Our target is a DUF4365 domain-containing protein from Bacillota, possibly just one domain of it: MELSSYGLDVYTSEVDDHGIDFVVKFNNRFIEFQVKSILRTDYIFMTKRHWDITNESLYLFLMIFEQGKEPQPFIIPATAWRVPTDLLKIRDYDGLKSEPEYGMNLSRKNRPLLEEFMIDHFIKKLESI

Our starting binder is a 119-residue nanobody: QVQLQESGGGLVQAGGSLRLSCAASGSSISGYIVGWYRQAPGKLRELVAAILTDGSGFYADSVKGRFTISRDNAKNTVYLQMNSLKAEDTAVYYCNANLQRPSDSPEYWGQGTQVTVSS

Predicted complex (target, then binder):
């Protein structure tokens, strides 16, 4: 686990029926993570049932896999979706039975917008607390 | 104010099972993250399992697959089912309730219950 290499204690679930893949304990805080990976797609999503953008302890751990490159990790706070952008999308299915969703448009045009979510920035923010 | 009381500890043979209970009184713990910690003599206290307010359980690698944390909010109680116990699981087990929000949230500890695993 990438976060373990930074010396953070990681706690994992055996059952993924609540959307949270792992938890990190830092000081007296539990930080909750959902994991998403992309290999050949430019879009990811989380259903609103499993993604609470008001939860300041909830983060997306995003791994981007590209041919000929090392995997690139990013950490995006769920609260970032409070302000939709070209990268961060909200989709509602009015009048449909499908669940509404939060998403990321990871087209090449939008990839530079991930810079602020590099894992090193998250680690520095934790250490400054 | 929350008071926590652990129970269910005792002496058990390696490979056996115990179920610990953390009963809360004073206030509901349904809004708290509850963790089970353990401390062996001469060692630091370590978190082994935590249960979030939505009922999701999370585990340290050393106990994953053997321990199961659960909560019953109607009984104001959190459980730790410990299976396939090993000698290294011998410790005093404490439950902790943490109201993670807002900042400076109260944290409460129980008195602990001894678990001893004999080979």
């Amino acid at each position: 686990m990438e976060l373990s290499s930074y010396g953070l204690d990681v706690y994992t679930s055996e059952v993924d029926d609540h959307g949270i893949d792992f938890v990190v304990k830092f000081n007296n805080r539990f930080i909750e993570f959902q994991v998403k990976s992309i290999l050949r797609t430019d879009y990811i999503f989380m259903t609103k049932r499993h993604w609470d953008i008001t939860n300041e302890s909830l983060y997306l751990f995003l791994m981007i896999f590209e041919q000929g490159k090392e995997p690139q990790p990013f950490i995006i706070p769920a609260t970032a979706w409070r302000v939709p952008t070209d990268l961060l999308k909200i989709r509602d299915y009015d009048g449909l039975k499908s669940e509404p969703e939060y998403g990321m448009n990871l087209s090449r045009k939008n990839r530079p917008l991930l810079e602020e979510f590099m894992i090193d920035h998250f680690i520095k923010k934790l250490e400054s607390i | 104010q929350v008071q926590l009381q652990e129970s269910g500890g005792g002496l058990v043979q390696a490979g056996g099972s115990l179920r610990l209970s953390c009963a809360a009184s004073g206030s509901s713990i349904s809004g708290y993250i509850v963790g089970w910690y353990r401390q062996a003599p001469g060692k630091l206290r370590e978190l082994v399992a935590a249960i979030l307010t939505d009922g999701s359980g999370f585990y340290a690698d050393s106990v994953k697959g053997r321990f199961t944390i659960s909560r019953d909010n109607a009984k104001n109680t959190v459980y730790l089912q410990m299976n396939s116990l090993k000698a290294e699981d011998t410790a005093v087990y404490y439950c902790n309730a943490n109201l993670q929000r807002p900042s400076d949230s109260p944290e409460y500890w129980g008195q602990g219950t001894q678990v001893t695993v004999s080979s």

The site is a patch of target strands carrying Y11, T12, S13, V23, K25, R29, F30 and E32, together with nearby loops. The nanobody meets it mainly with CDR2, CDR3 and its framework. Numbering runs sequentially along each chain, with no antibody scheme. Every structure and binding outcome here is computed rather than measured. Each trial mutates the best binder so far, which we'll call the reference.

Trial 1 is L52K, in CDR2, where the leucine rests against the target's E32. As far as predicted binding goes, the mutation is detrimental. The model cannot place this variant reliably. A lysine beside a glutamate looks attractive, but the position may need a nonpolar side chain more than a charge.

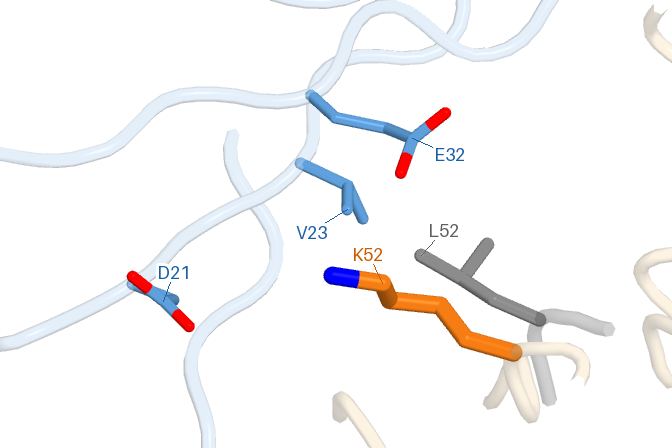
L52K near target D21, V23 and E32, with the old side chain gray, the new one orange and target residues blue. Here and below, any dashes link polar atoms that lie close in one sampled model; the text follows the consensus of the predictions, so the two can differ.

Trial 2 is D54V+S56P+G57S+Y59I, all in CDR2. D54 and S56 touch target H18, while the backbones of G57 and Y59 hydrogen-bond to target S13 and T12, respectively. For this combination, predicted binding is far lower. No dependable arrangement emerges. Adding a proline and removing a glycine could distort the loop, but we can't single out either mutation.

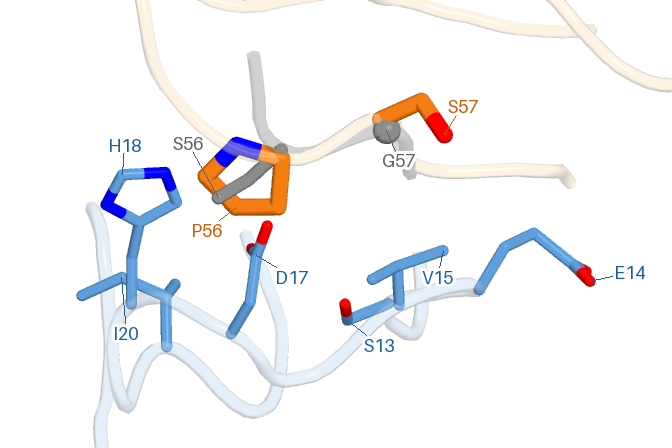
S56P+G57S near target S13, E14, H18 and I20.

Trial 3 moves to CDR3 with Q100I. The glutamine lies against target F30 and hydrogen-bonds to its backbone and to target S57. Modelled binding deteriorates sharply versus the reference, and the binder's placement becomes uncertain. Isoleucine's side chain cannot make those hydrogen bonds, which probably help anchor the loop.

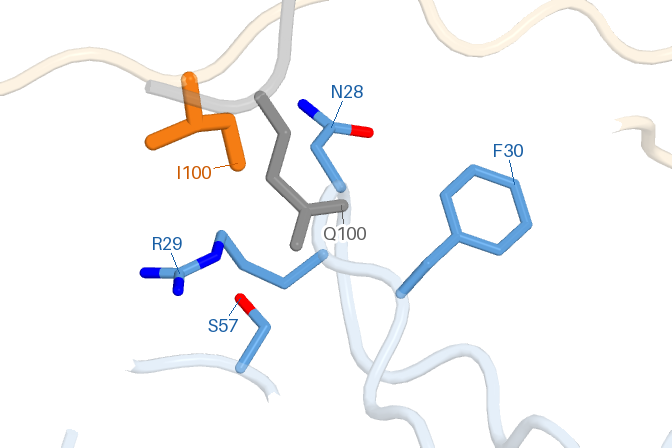
Q100I, laid onto the earlier design's pose, near target N28, R29, F30 and S57.

Trial 4 is S56T, at the CDR2 serine touching target H18. This variant is expected to associate less readily than the reference. We have no trustworthy contacts to inspect, so crowding by the extra methyl group is only a guess.

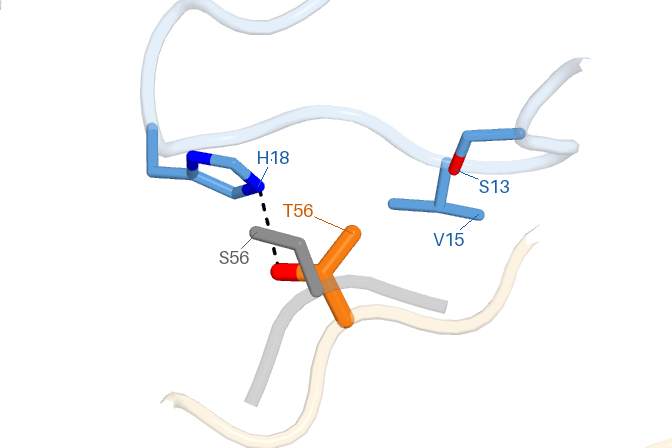
S56T near target S13, V15 and H18.

Trial 5 is R101Y, where the CDR3 arginine only grazes target R29. In terms of predicted binding, it is neutral. The tyrosine settles against target E56, apparently for no net gain, and the starting design remains our reference.

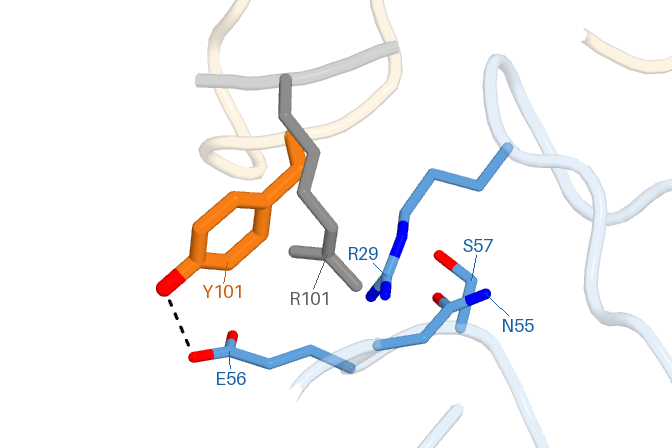
R101Y near target R29, N55, E56 and S57.

Trial 6 is I33M, in CDR1, where the isoleucine sits against target F30. For I33M, computed binding is much lower. The complex no longer takes a convincing shape. Perhaps the aromatic ring is better served by a compact, branched neighbour than a long, flexible one.

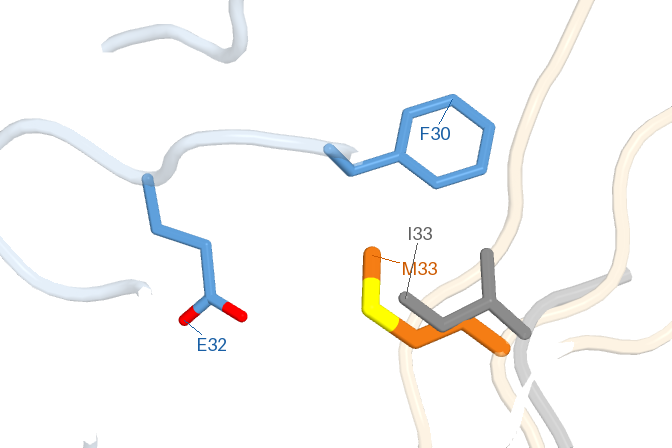
I33M near target F30 and E32.

Trial 7 is F58I. This CDR2 phenylalanine spreads across target Y11, T12, S13, I20, F22 and V23. Predicted binding holds steady, so the reference stays. Isoleucine gives up target I20 and F22 and reaches F30. Elsewhere, binder Y59 gains contact with target E14, but binder Y37 loses its hydrogen bond to target K25, and binder D54 nears the like-charged target E32. Gains and losses may cancel.

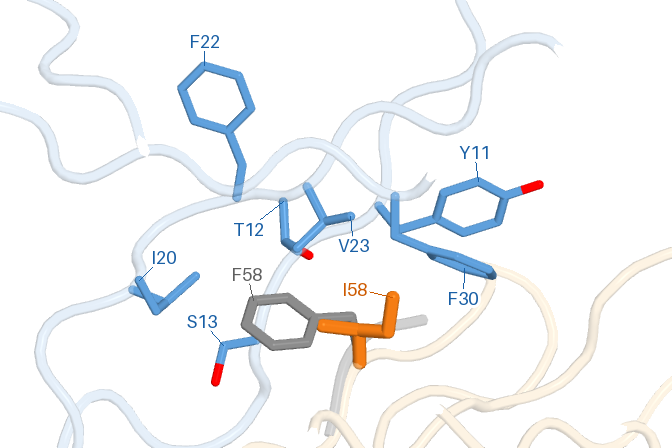
F58I near target Y11, T12, S13, I20, F22, V23 and F30.

Trial 8, F58V, replaces that same broadly contacting ring with something smaller still. The variant is predicted to associate more readily, and it becomes the reference. Valine keeps target Y11, T12 and V23. Binder L52 now reaches target I20, and binder E107 hydrogen-bonds to target N28, although binder S56 leaves target H18 and binder G57 loses its bond to target S13. A small side chain here may let the whole nanobody seat better.

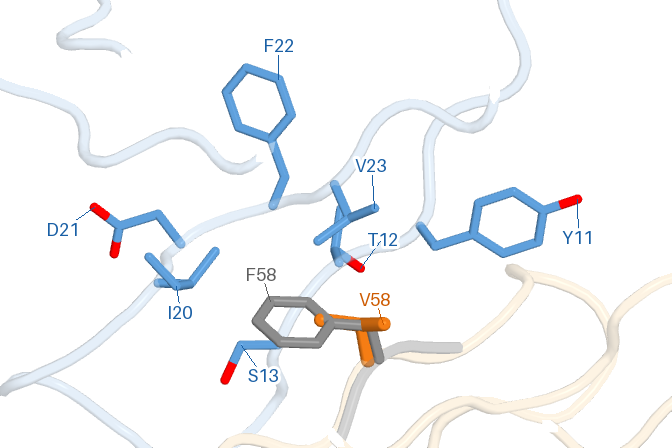
F58V near target Y11, T12, S13, I20 and V23.

Trial 9 is E107D, shortening the CDR3 residue that now bonds to target N28. As far as modelled binding goes, this is neutral, and we keep the reference. Aspartate makes the same hydrogen bond, so either length seems to serve.

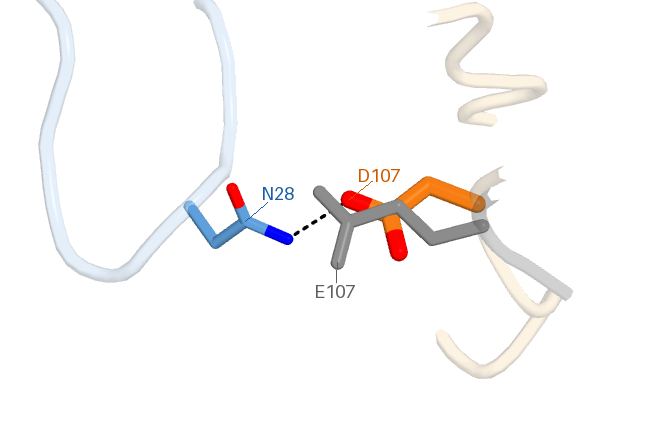
E107D near target N28.

Trial 10 is P106I, at a CDR3 proline with no consistent contact with the target. For P106I, predicted binding is higher, and it joins F58V in the reference. Isoleucine makes no lasting contact either, but the backbone of binder D104 now bonds to target R29, and binder S56 meets target I20. The effect is presumably indirect, perhaps through a change in loop shape.

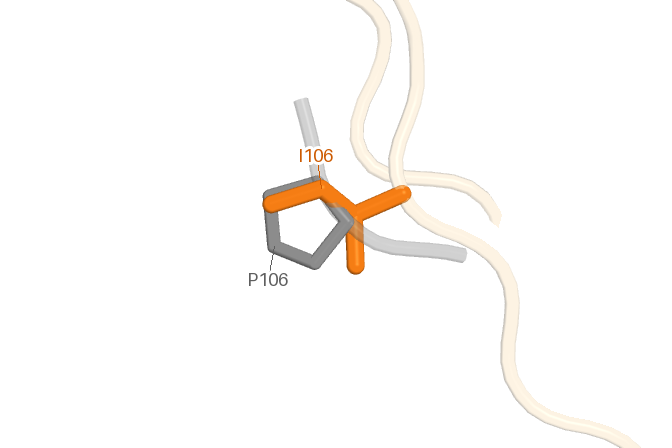
P106I, with no target residue close enough to be drawn.

Trial 11 is S103T, where the CDR3 serine just brushes target R29. Computed binding holds level with the reference, which stays unchanged. Threonine is equally peripheral, and the loss of binder S56's contact with target I20 appears to cost little.

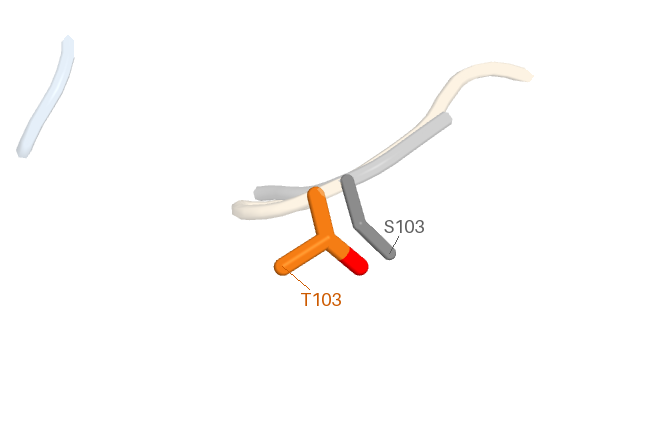
S103T, with no target residue near enough to be shown.

Trial 12 is G57D+Y59H+Q100R+R101L. G57 skims target T12, S13 and E14, and Y59 pairs backbones with target T12 while touching E14. Q100 holds target R29, F30 and S57, and R101's backbone bonds to target R29. This variant is expected to associate far less readily than the reference. Its position on the target is unresolved. Earlier variants lacking binder G57 or Q100 also fared badly, so both are suspects, though neither is isolated here.

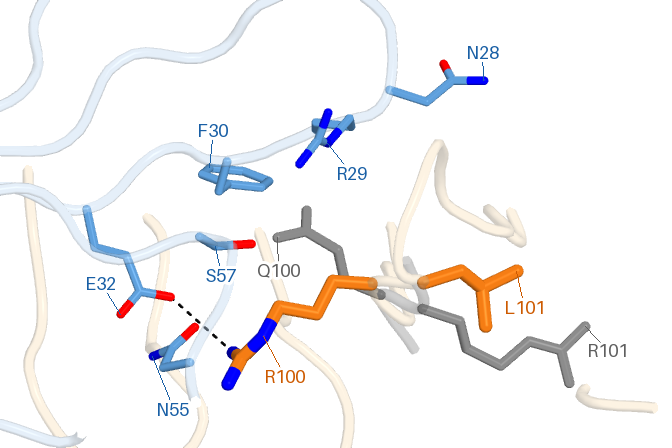
Q100R+R101L near target N28, R29, F30, E32 and S57.

Trial 13 is Y59S, removing the ring that lies on target E14 from the residue that pairs with target T12. For predicted binding, the mutation is neutral, and it isn't kept. The backbone pairing survives, while the ring contact goes, as does binder K64's bond to target S13. The main chain seems to matter more here than the side chain.

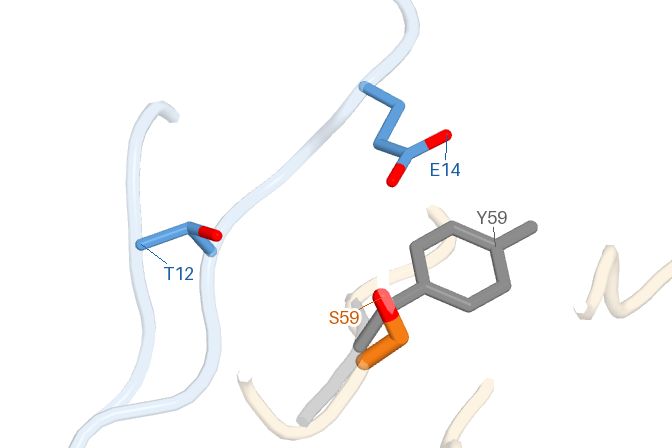
Y59S near target T12 and E14.

Trial 14 is I33R, again at the isoleucine beside target F30. For I33R, modelled binding is far lower. Yet arginine still touches target F30, forms a salt bridge with target E32 and hydrogen-bonds to target N55. Those contacts don't explain the loss. As with methionine, a long, flexible chain may fit poorly, and partly burying a charge could add to the cost.

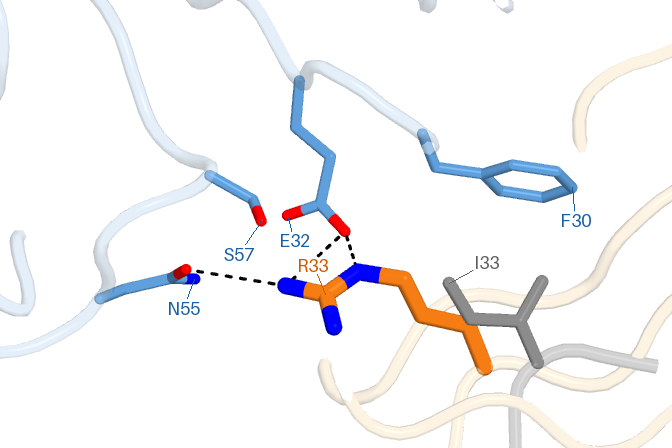
I33R near target F30, E32, N55 and S57.

Trial 15 is D54E+N98L+S105T+E107D. In CDR2, D54 grazes target I20. In CDR3, N98 lightly touches target N28 and F30, S105 skims target N28, and E107 hydrogen-bonds to it. Predicted binding improves over the reference, and all four mutations are kept. L98 now packs against target N28 and F30, T105 rests on target R29, and D107 preserves the hydrogen bond. E54 lies near target E32, a potentially repulsive pairing. Closer CDR3 packing is a plausible reason for the gain, but no single mutation can take the credit.

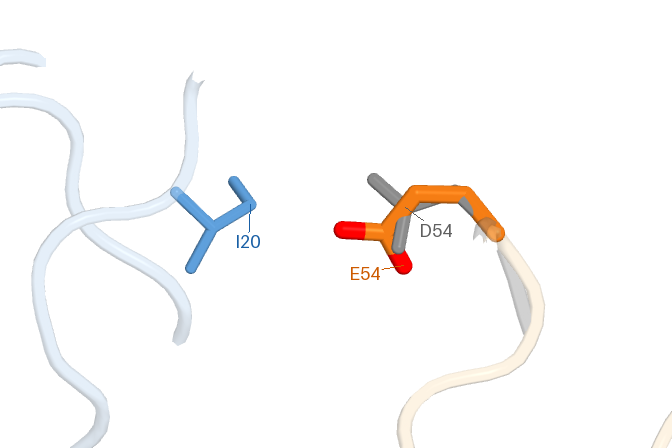
D54E near target I20.

That makes D54E+F58V+N98L+S105T+P106I+E107D our best design overall: QVQLQESGGGLVQAGGSLRLSCAASGSSISGYIVGWYRQAPGKLRELVAAILTEGSGVYADSVKGRFTISRDNAKNTVYLQMNSLKAEDTAVYYCNALLQRPSDTIDYWGQGTQVTVSS

It is predicted to bind far better than the start, with moderate confidence in the modelled interface.

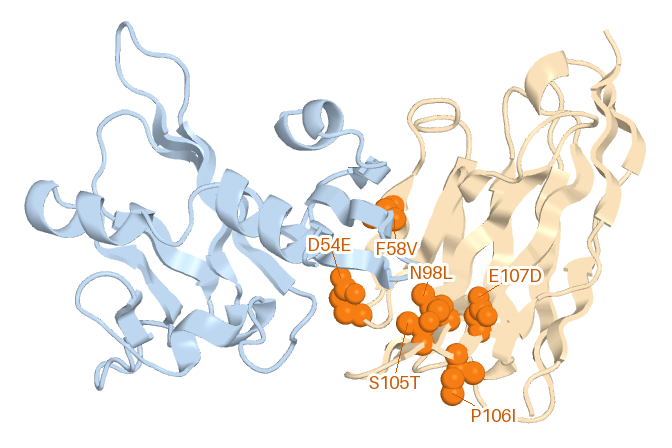
The whole final complex, with the target pale blue, the binder pale orange and side chains that differ from the start as orange spheres.

So what does this target want? The predictions favor nonpolar cover for target F30, supplied by binder I33, L47, A50 and L98. Alongside, they favor leucine at binder position 52 and a small valine at 58, over target Y11 and V23.

Around that core, the favored design makes hydrogen bonds: binder Q100 to the target's F30 backbone and S57, the backbone of binder Y59 to target T12, and either acidic residue at binder position 107 to target N28. Framework residues Y37 and K64 add bonds of their own, though neither is tested by mutation. In CDR3, isoleucine is preferred to proline at 106, even without direct contact.

The predictions argue against long, flexible side chains at binder position 33, lysine at 52, threonine at 56, giving up Q100, and wholesale changes around G57. And a positive charge placed near target E32 is no guarantee of better predicted binding, even when the salt bridge forms.